# Varying a minibinder against an Actinomycetes toxin

The target is a toxin from Actinomycetes, or possibly one domain of it. Its binding site spans helices, strands and loops, mixing hydrophobic, polar and charged residues.

Target sequence: MYYSPCSTKLTARSTVTVRIHPRVAAKHPEISDDDVRSVFMSALRSRARDTDPVQWVGVGIDGNGRILEFIAVETSDGDWLVFHAMPATKKVLQEIGLRR

Starting 94-residue binder: PKEVLKRIFKEALDAAEKNIEDYAEPEGGSKKDYKKLFKNMKKVIKKLKKGSLKDFLKKLPEVEKQKEITAEKILYTGIKNIIEKKLKEYIDSQ

The two are predicted to dock like this:
């Protein structure tokens, strides 16, 4: 199951807030919250994990040209929290099955 | 002005190309689908560098509508992100 959770939510609401967990910047200070938000908002491939809450793993290219991975959850208010983001790893790229 | 956008487009292509080249450094082994994705992204970037900003903007909506996630879709969306960030920085600096 590969689609963007943000695209689905954006078509259902006029605005959706995407929050970036402070731990992302703490672990990867070179990656700004705006970079992560850009990747999440334009995320091209994401995969739902069998977790509770459901974790959405995705990848994209940020505003500096970096290929980033992220993990996000939908919060109860219909917004999103990205709690993991970093330069994309081979494991995540394989998990989401990017092909062409 | 149009010349600023053309410069930003070229910078966006260069940035995407550099990050893909640096990121896609081959490792030994059988990670065939991973290597193919980056090889295809390199091909798409080379093609985009031969074209114009006008050609890119014309095709972008069509690519964004693709159901399949391809190297083309990844790069078009990524280059859009880079352009948007650079344009915002330019406007903020005026």

All structures here, and the binding outcomes drawn from them, are computed rather than measured. Each mutant is made from the running best and compared with it. Residues belong to the binder unless marked as the target's.

## 1. A15→I and N81→H

Q: With A15→I and N81→H swapped in, is the binder predicted to hold on any differently?

A: Yes, far better, and both mutations carry forward. On helix 1, A15 grazes target N64, while I15 also brushes target G65. On helix 4, H81 keeps asparagine's hydrogen bonds to target S42 and the target I61 backbone. The pose shifts, moving Y23 from target A88 to target I61 and G65. Neither mutation can be credited separately.

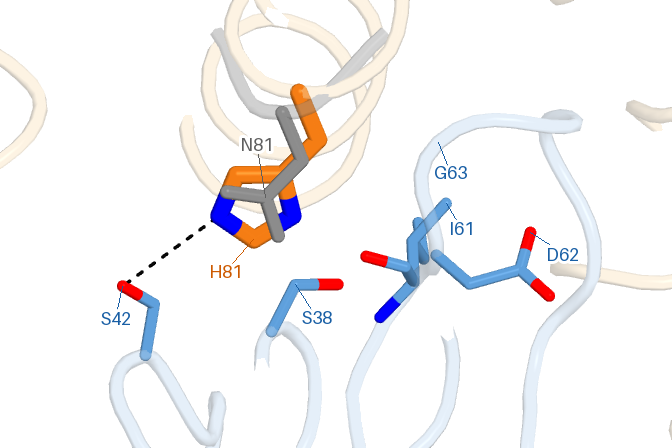
N81→H near target S42 and I61, with the old side chain gray, the new one orange and target residues blue. Only one of the repeated predictions is pictured each time, with dashes for its possible hydrogen bonds; the discussion ignores those that don't recur across predictions.

## 2. K85→L

Q: How is predicted binding affected by K85→L?

A: Very negatively. K85, on helix 4, forms a salt bridge with target D35 and rests against target G63. The leucine mutant cannot be placed reliably, plausibly because a hydrocarbon side chain cannot pair with the aspartate.

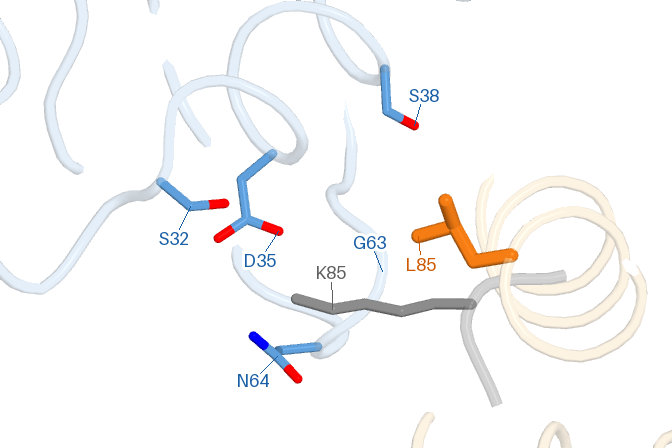
K85→L beside target D35, G63 and N64.

## 3. G28→E and K85→H

Q: Are G28→E and K85→H likely to harm binding?

A: Yes, likely very harmful. H85 still meets target G63 but loses the salt bridge to target D35, as suits a shorter, mostly neutral side chain. Loop position 28 trades a glancing contact with target R99 for one with target K90. Either mutation could be responsible.

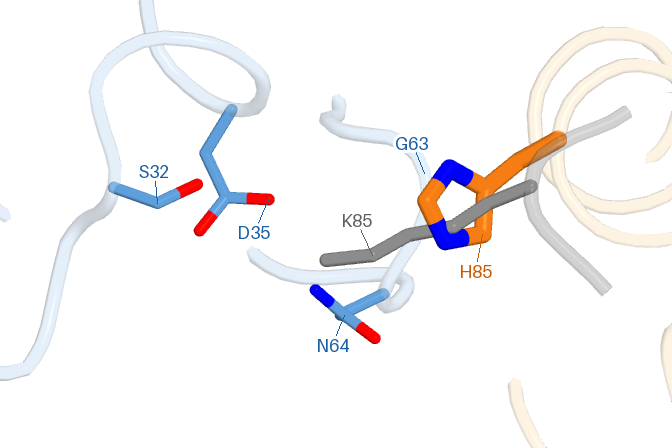
K85→H beside target D35, G63 and N64.

## 4. D22→W

Q: Would you expect D22→W to destabilise the complex?

A: Yes, it is likely greatly destabilised. D22, on helix 1, only skims target I67, and the mutant has no dependable bound arrangement. Tryptophan may be too bulky or nonpolar here, though so faint a contact explains little.

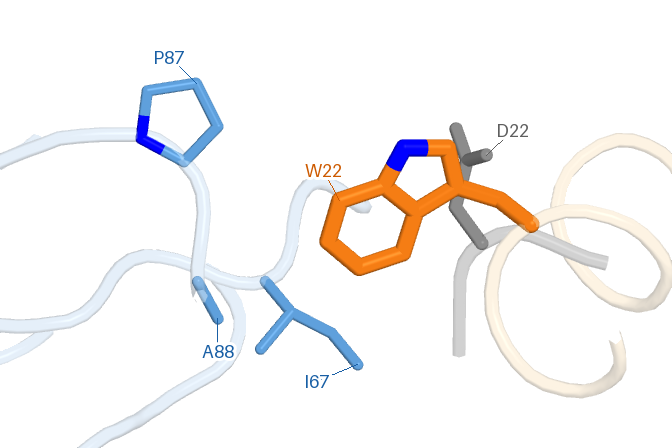
D22→W near target I67, P87 and A88.

## 5. Y34→E

Q: Is Y34→E predicted to improve on the running best?

A: No, it is a predicted step backward. Neither side chain at this helix 2 position touches the target consistently. Elsewhere, some contacts form, but Y23 leaves target I67 and H81 loses its hydrogen bond to target S42. The effect seems indirect, perhaps through the binder's own packing.

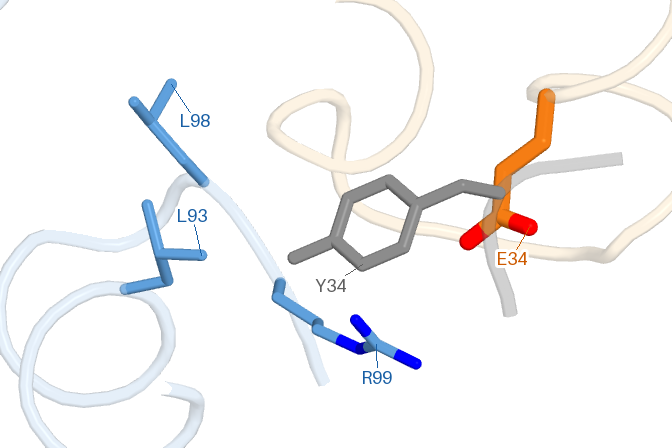
Y34→E with target L93, L98 and R99.

## 6. N19→L and D22→M

Q: If we introduce N19→L and D22→M, does the modelled hold change?

A: Yes, it weakens sharply. On helix 1, N19 lightly touches target N64 and G65, and D22 target I67. With both made hydrophobic, no convincing placement emerges. This edge may prefer polar residues, but the two effects cannot be separated.

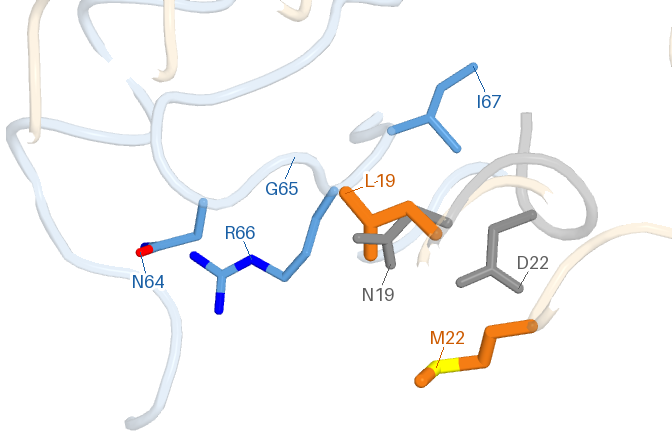
N19→L and D22→M, laid onto the earlier pose, near target N64, G65 and I67.

## 7. I15→V

Q: How does I15→V affect predicted binding?

A: It hardly does, so I15 stays. Valine brushes target N64 and G65 just as isoleucine does. Both are branched and hydrophobic, and isoleucine's extra carbon appears to matter little.

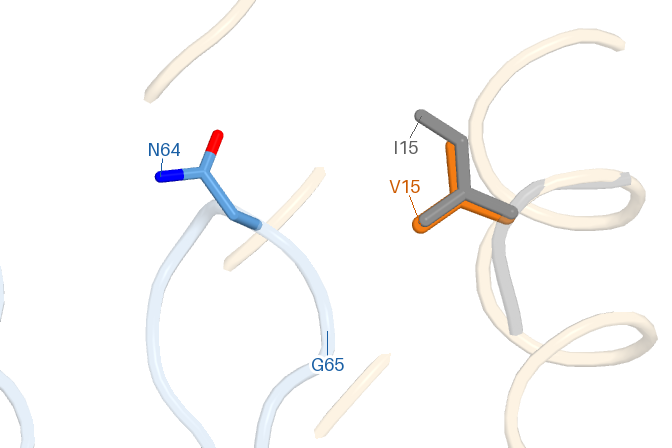
I15→V beside target N64 and G65.

## 8. G28→D

Q: Is G28→D likely to be harmful to binding?

A: Yes, likely severely. G28 only grazes target R99, whereas D28 forms a salt bridge with target K90. However, the pose shifts: Y23 loses target I61 and G65, and K36 approaches the like-charged target R100. The new ion pair apparently cannot repay those costs. The loop may also need glycine's flexibility, which would fit the mutant containing G28→E.

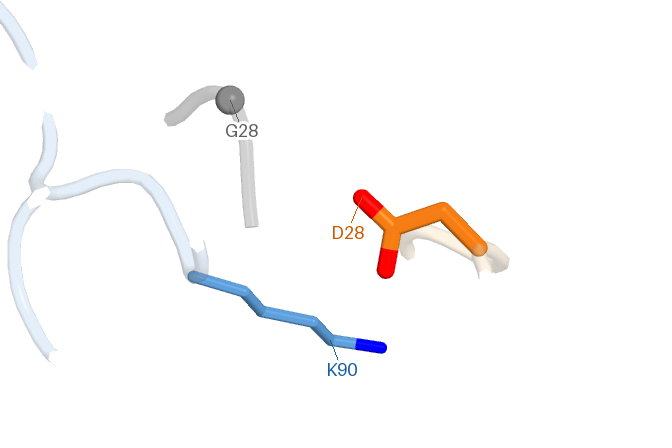
G28→D near target K90, with the old binder laid onto the new pose.

## 9. D22→M and G78→F

Q: Would you expect D22→M with G78→F to destabilise the complex?

A: Yes, predicted stability falls steeply. Beforehand, D22 skims target I67, and G78, on helix 4, skims target I61. Afterwards, the binder's position is uncertain. A phenyl ring might crowd the interface, but every mutant replacing D22 has fared badly, so the blame cannot be assigned.

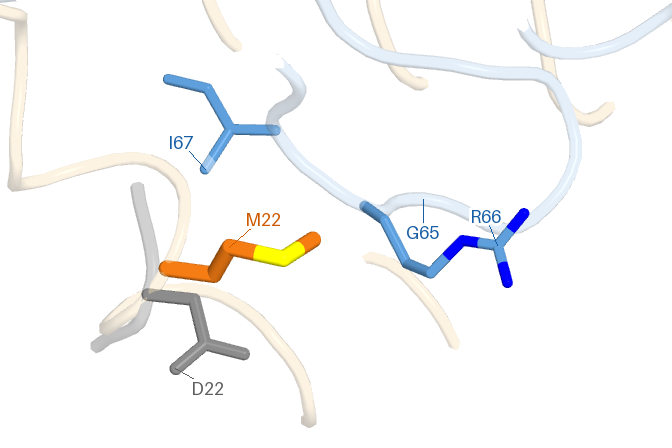
D22→M, laid onto the earlier pose, near target G65, R66 and I67.

## 10. G78→A

Q: Is G78→A predicted to be an improvement on the running best?

A: Yes, an improvement, and it carries forward. Where glycine scarcely reaches target I61, alanine packs against it. The methyl group probably fills a small hydrophobic gap, and alanine also favors a helix more than glycine does. Elsewhere, D33 gains a salt bridge with target R100.

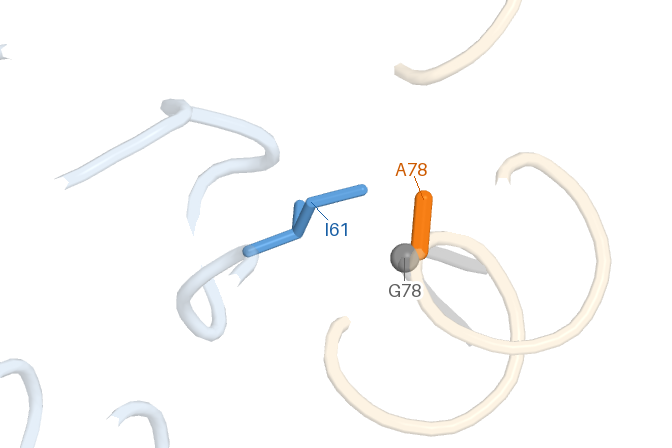
G78→A beside target I61.

## 11. E27→D

Q: If we swap in E27→D, is the binder expected to hold on differently?

A: Not really, and the running best stands. E27, on helix 1, lies against target R100 and forms a salt bridge with it. The shorter aspartate rests against target K90 instead, suggesting that this bridge is dispensable.

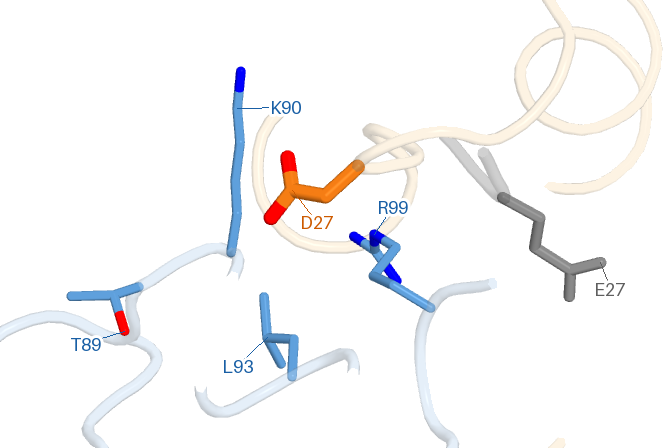
E27→D near target K90, L93 and R99, with the old binder laid onto the new pose.

## 12. Y23→M

Q: What does Y23→M do to predicted binding?

A: It weakens it greatly. Y23, on helix 1, sits against target I61 and G65 and hydrogen-bonds to the latter's backbone. Methionine, lacking both ring and hydroxyl, contacts target I67 instead. The pose shifts, and although N19 gains hydrogen bonds, salt bridges to target D35, R99 and R100 disappear. Tyrosine probably helps orient the whole binder.

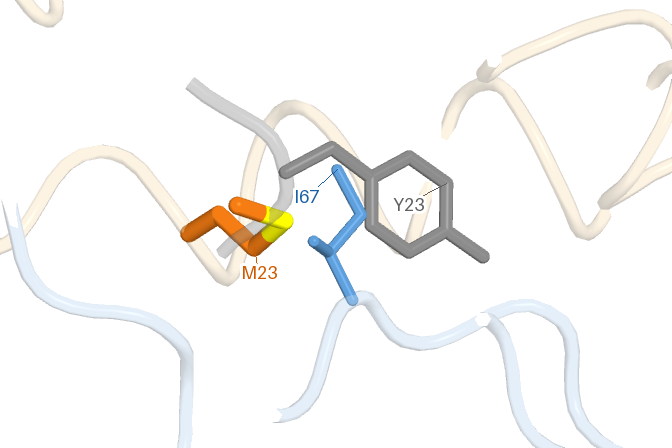
Y23→M near target I67, with the old binder laid onto the new pose.

## 13. E27→F

Q: Is E27→F likely to hurt binding?

A: No, it is likely beneficial, and it joins the running best. Glutamate's salt bridge with target R100 gives way to a ring lying against target L44 and L98. Covering these leucines plausibly offers more than an exposed ion pair. D33 also loses its bridge to target R100, while E64 and Q66 gain contacts at the target's N-terminus.

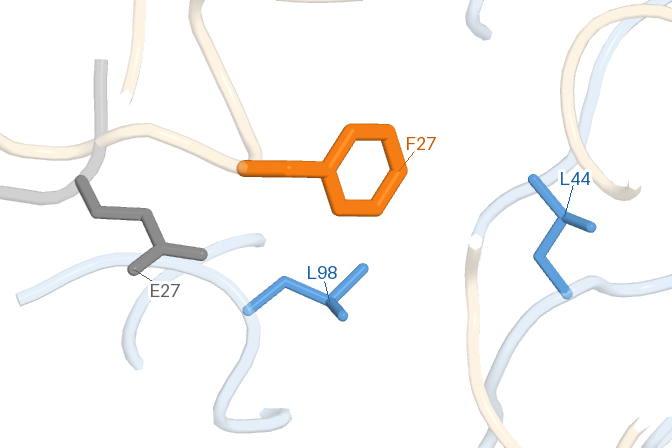
E27→F near target L44 and L98, with the old binder laid onto the new pose.

## 14. H81→N

Q: Would you expect H81→N to make the complex less stable?

A: No, it is likely stabilised, and this return to the starting residue is kept. Asparagine retains the hydrogen bonds to target S42 and the target I61 backbone, without histidine's contact with target S38. E64 leaves the target's N-terminus. These contacts do not explain the gain. The result hints that A15→I drives the first mutant's improvement, though the surrounding sequence now differs.

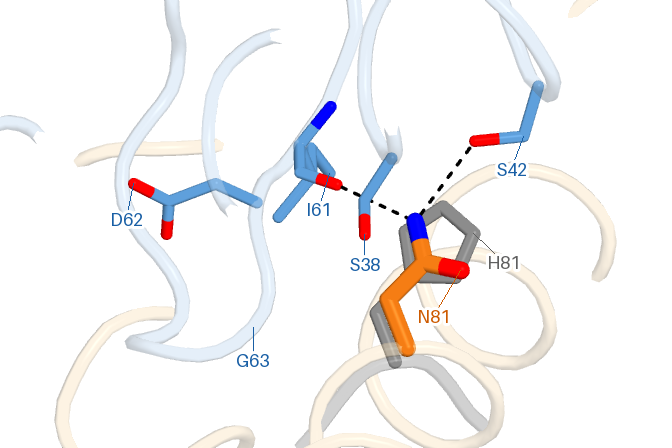
H81→N beside target S38, S42 and I61.

## 15. V4→I

Q: Is V4→I predicted to outperform the running best?

A: No, they are roughly equal, so V4 stays. Neither residue at this early helix 1 position makes lasting contact with the target, which probably explains why the conservative mutation matters little.

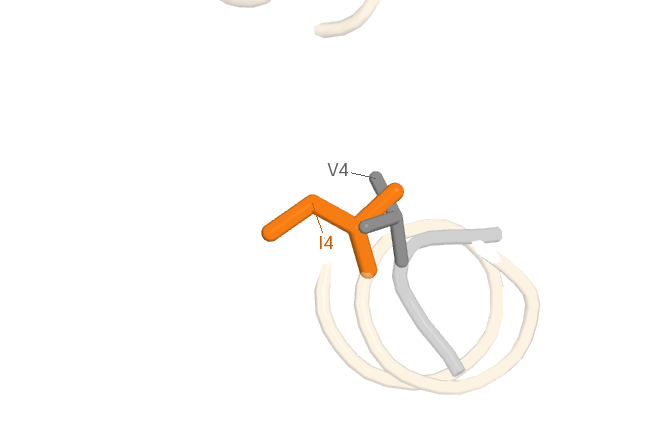
V4→I, with no target residue close enough to draw.

## 16. N81→T

Q: With N81→T swapped in, does the predicted hold change?

A: Yes, it becomes far weaker. Threonine touches target D62 but loses the hydrogen bonds to target S42 and the target I61 backbone. Asparagine and histidine both make those bonds, so threonine's polar group probably has too little reach. N81 stays.

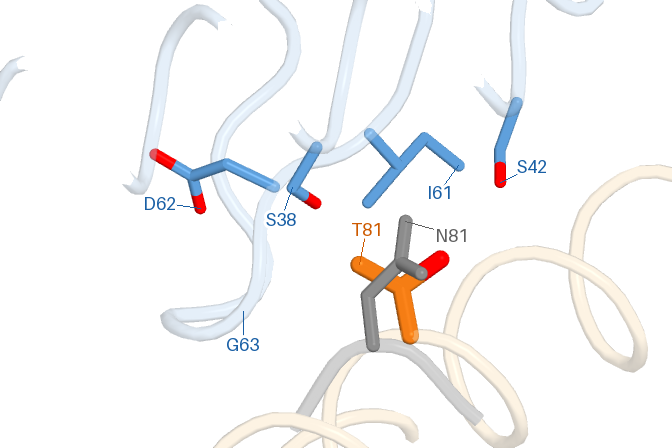
N81→T beside target S42, I61 and D62.

## What this target wants from a binder

The best design overall is mutant 14, which carries A15→I, E27→F and G78→A. It is predicted to bind far better than the start, with a confidently modelled interface.

Final sequence: PKEVLKRIFKEALDIAEKNIEDYAEPFGGSKKDYKKLFKNMKKVIKKLKKGSLKDFLKKLPEVEKQKEITAEKILYTAIKNIIEKKLKEYIDSQ

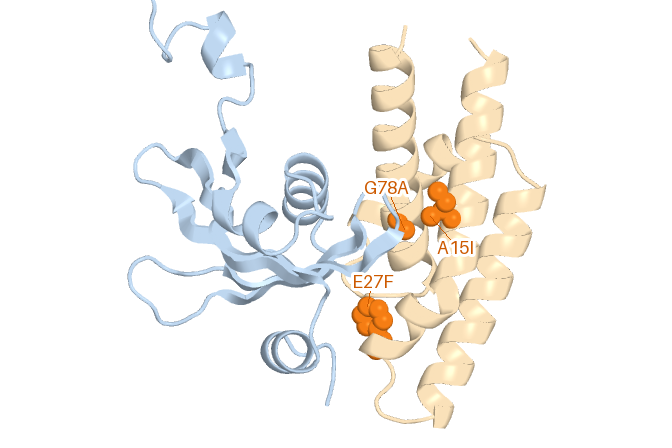
The final complex, with the target pale blue, the binder pale orange and side chains that differ from the start as orange spheres.

On helix 1, the predictions favor tyrosine at 23, packing against target I61, G65 and I67 and hydrogen-bonding to the target backbone. They also favor phenylalanine at 27, against target L98. Isoleucine and valine serve about equally at 15.

On helix 4, they favor a small alanine at 78 against target I61, asparagine at 81 to bond with target S42 and the target I61 backbone, and lysine at 85 to pair with target D35. I69, K73 and T77 cover target L44, though no mutant tests them.

The predictions discourage removing the ring and hydroxyl at 23, the polar reach at 81 or the positive charge at 85. They also argue against large hydrophobic residues at 22 and acidic ones at 28 or 34, even though these positions make little direct contact. A new salt bridge is a poor trade when it comes with the loss of central packing.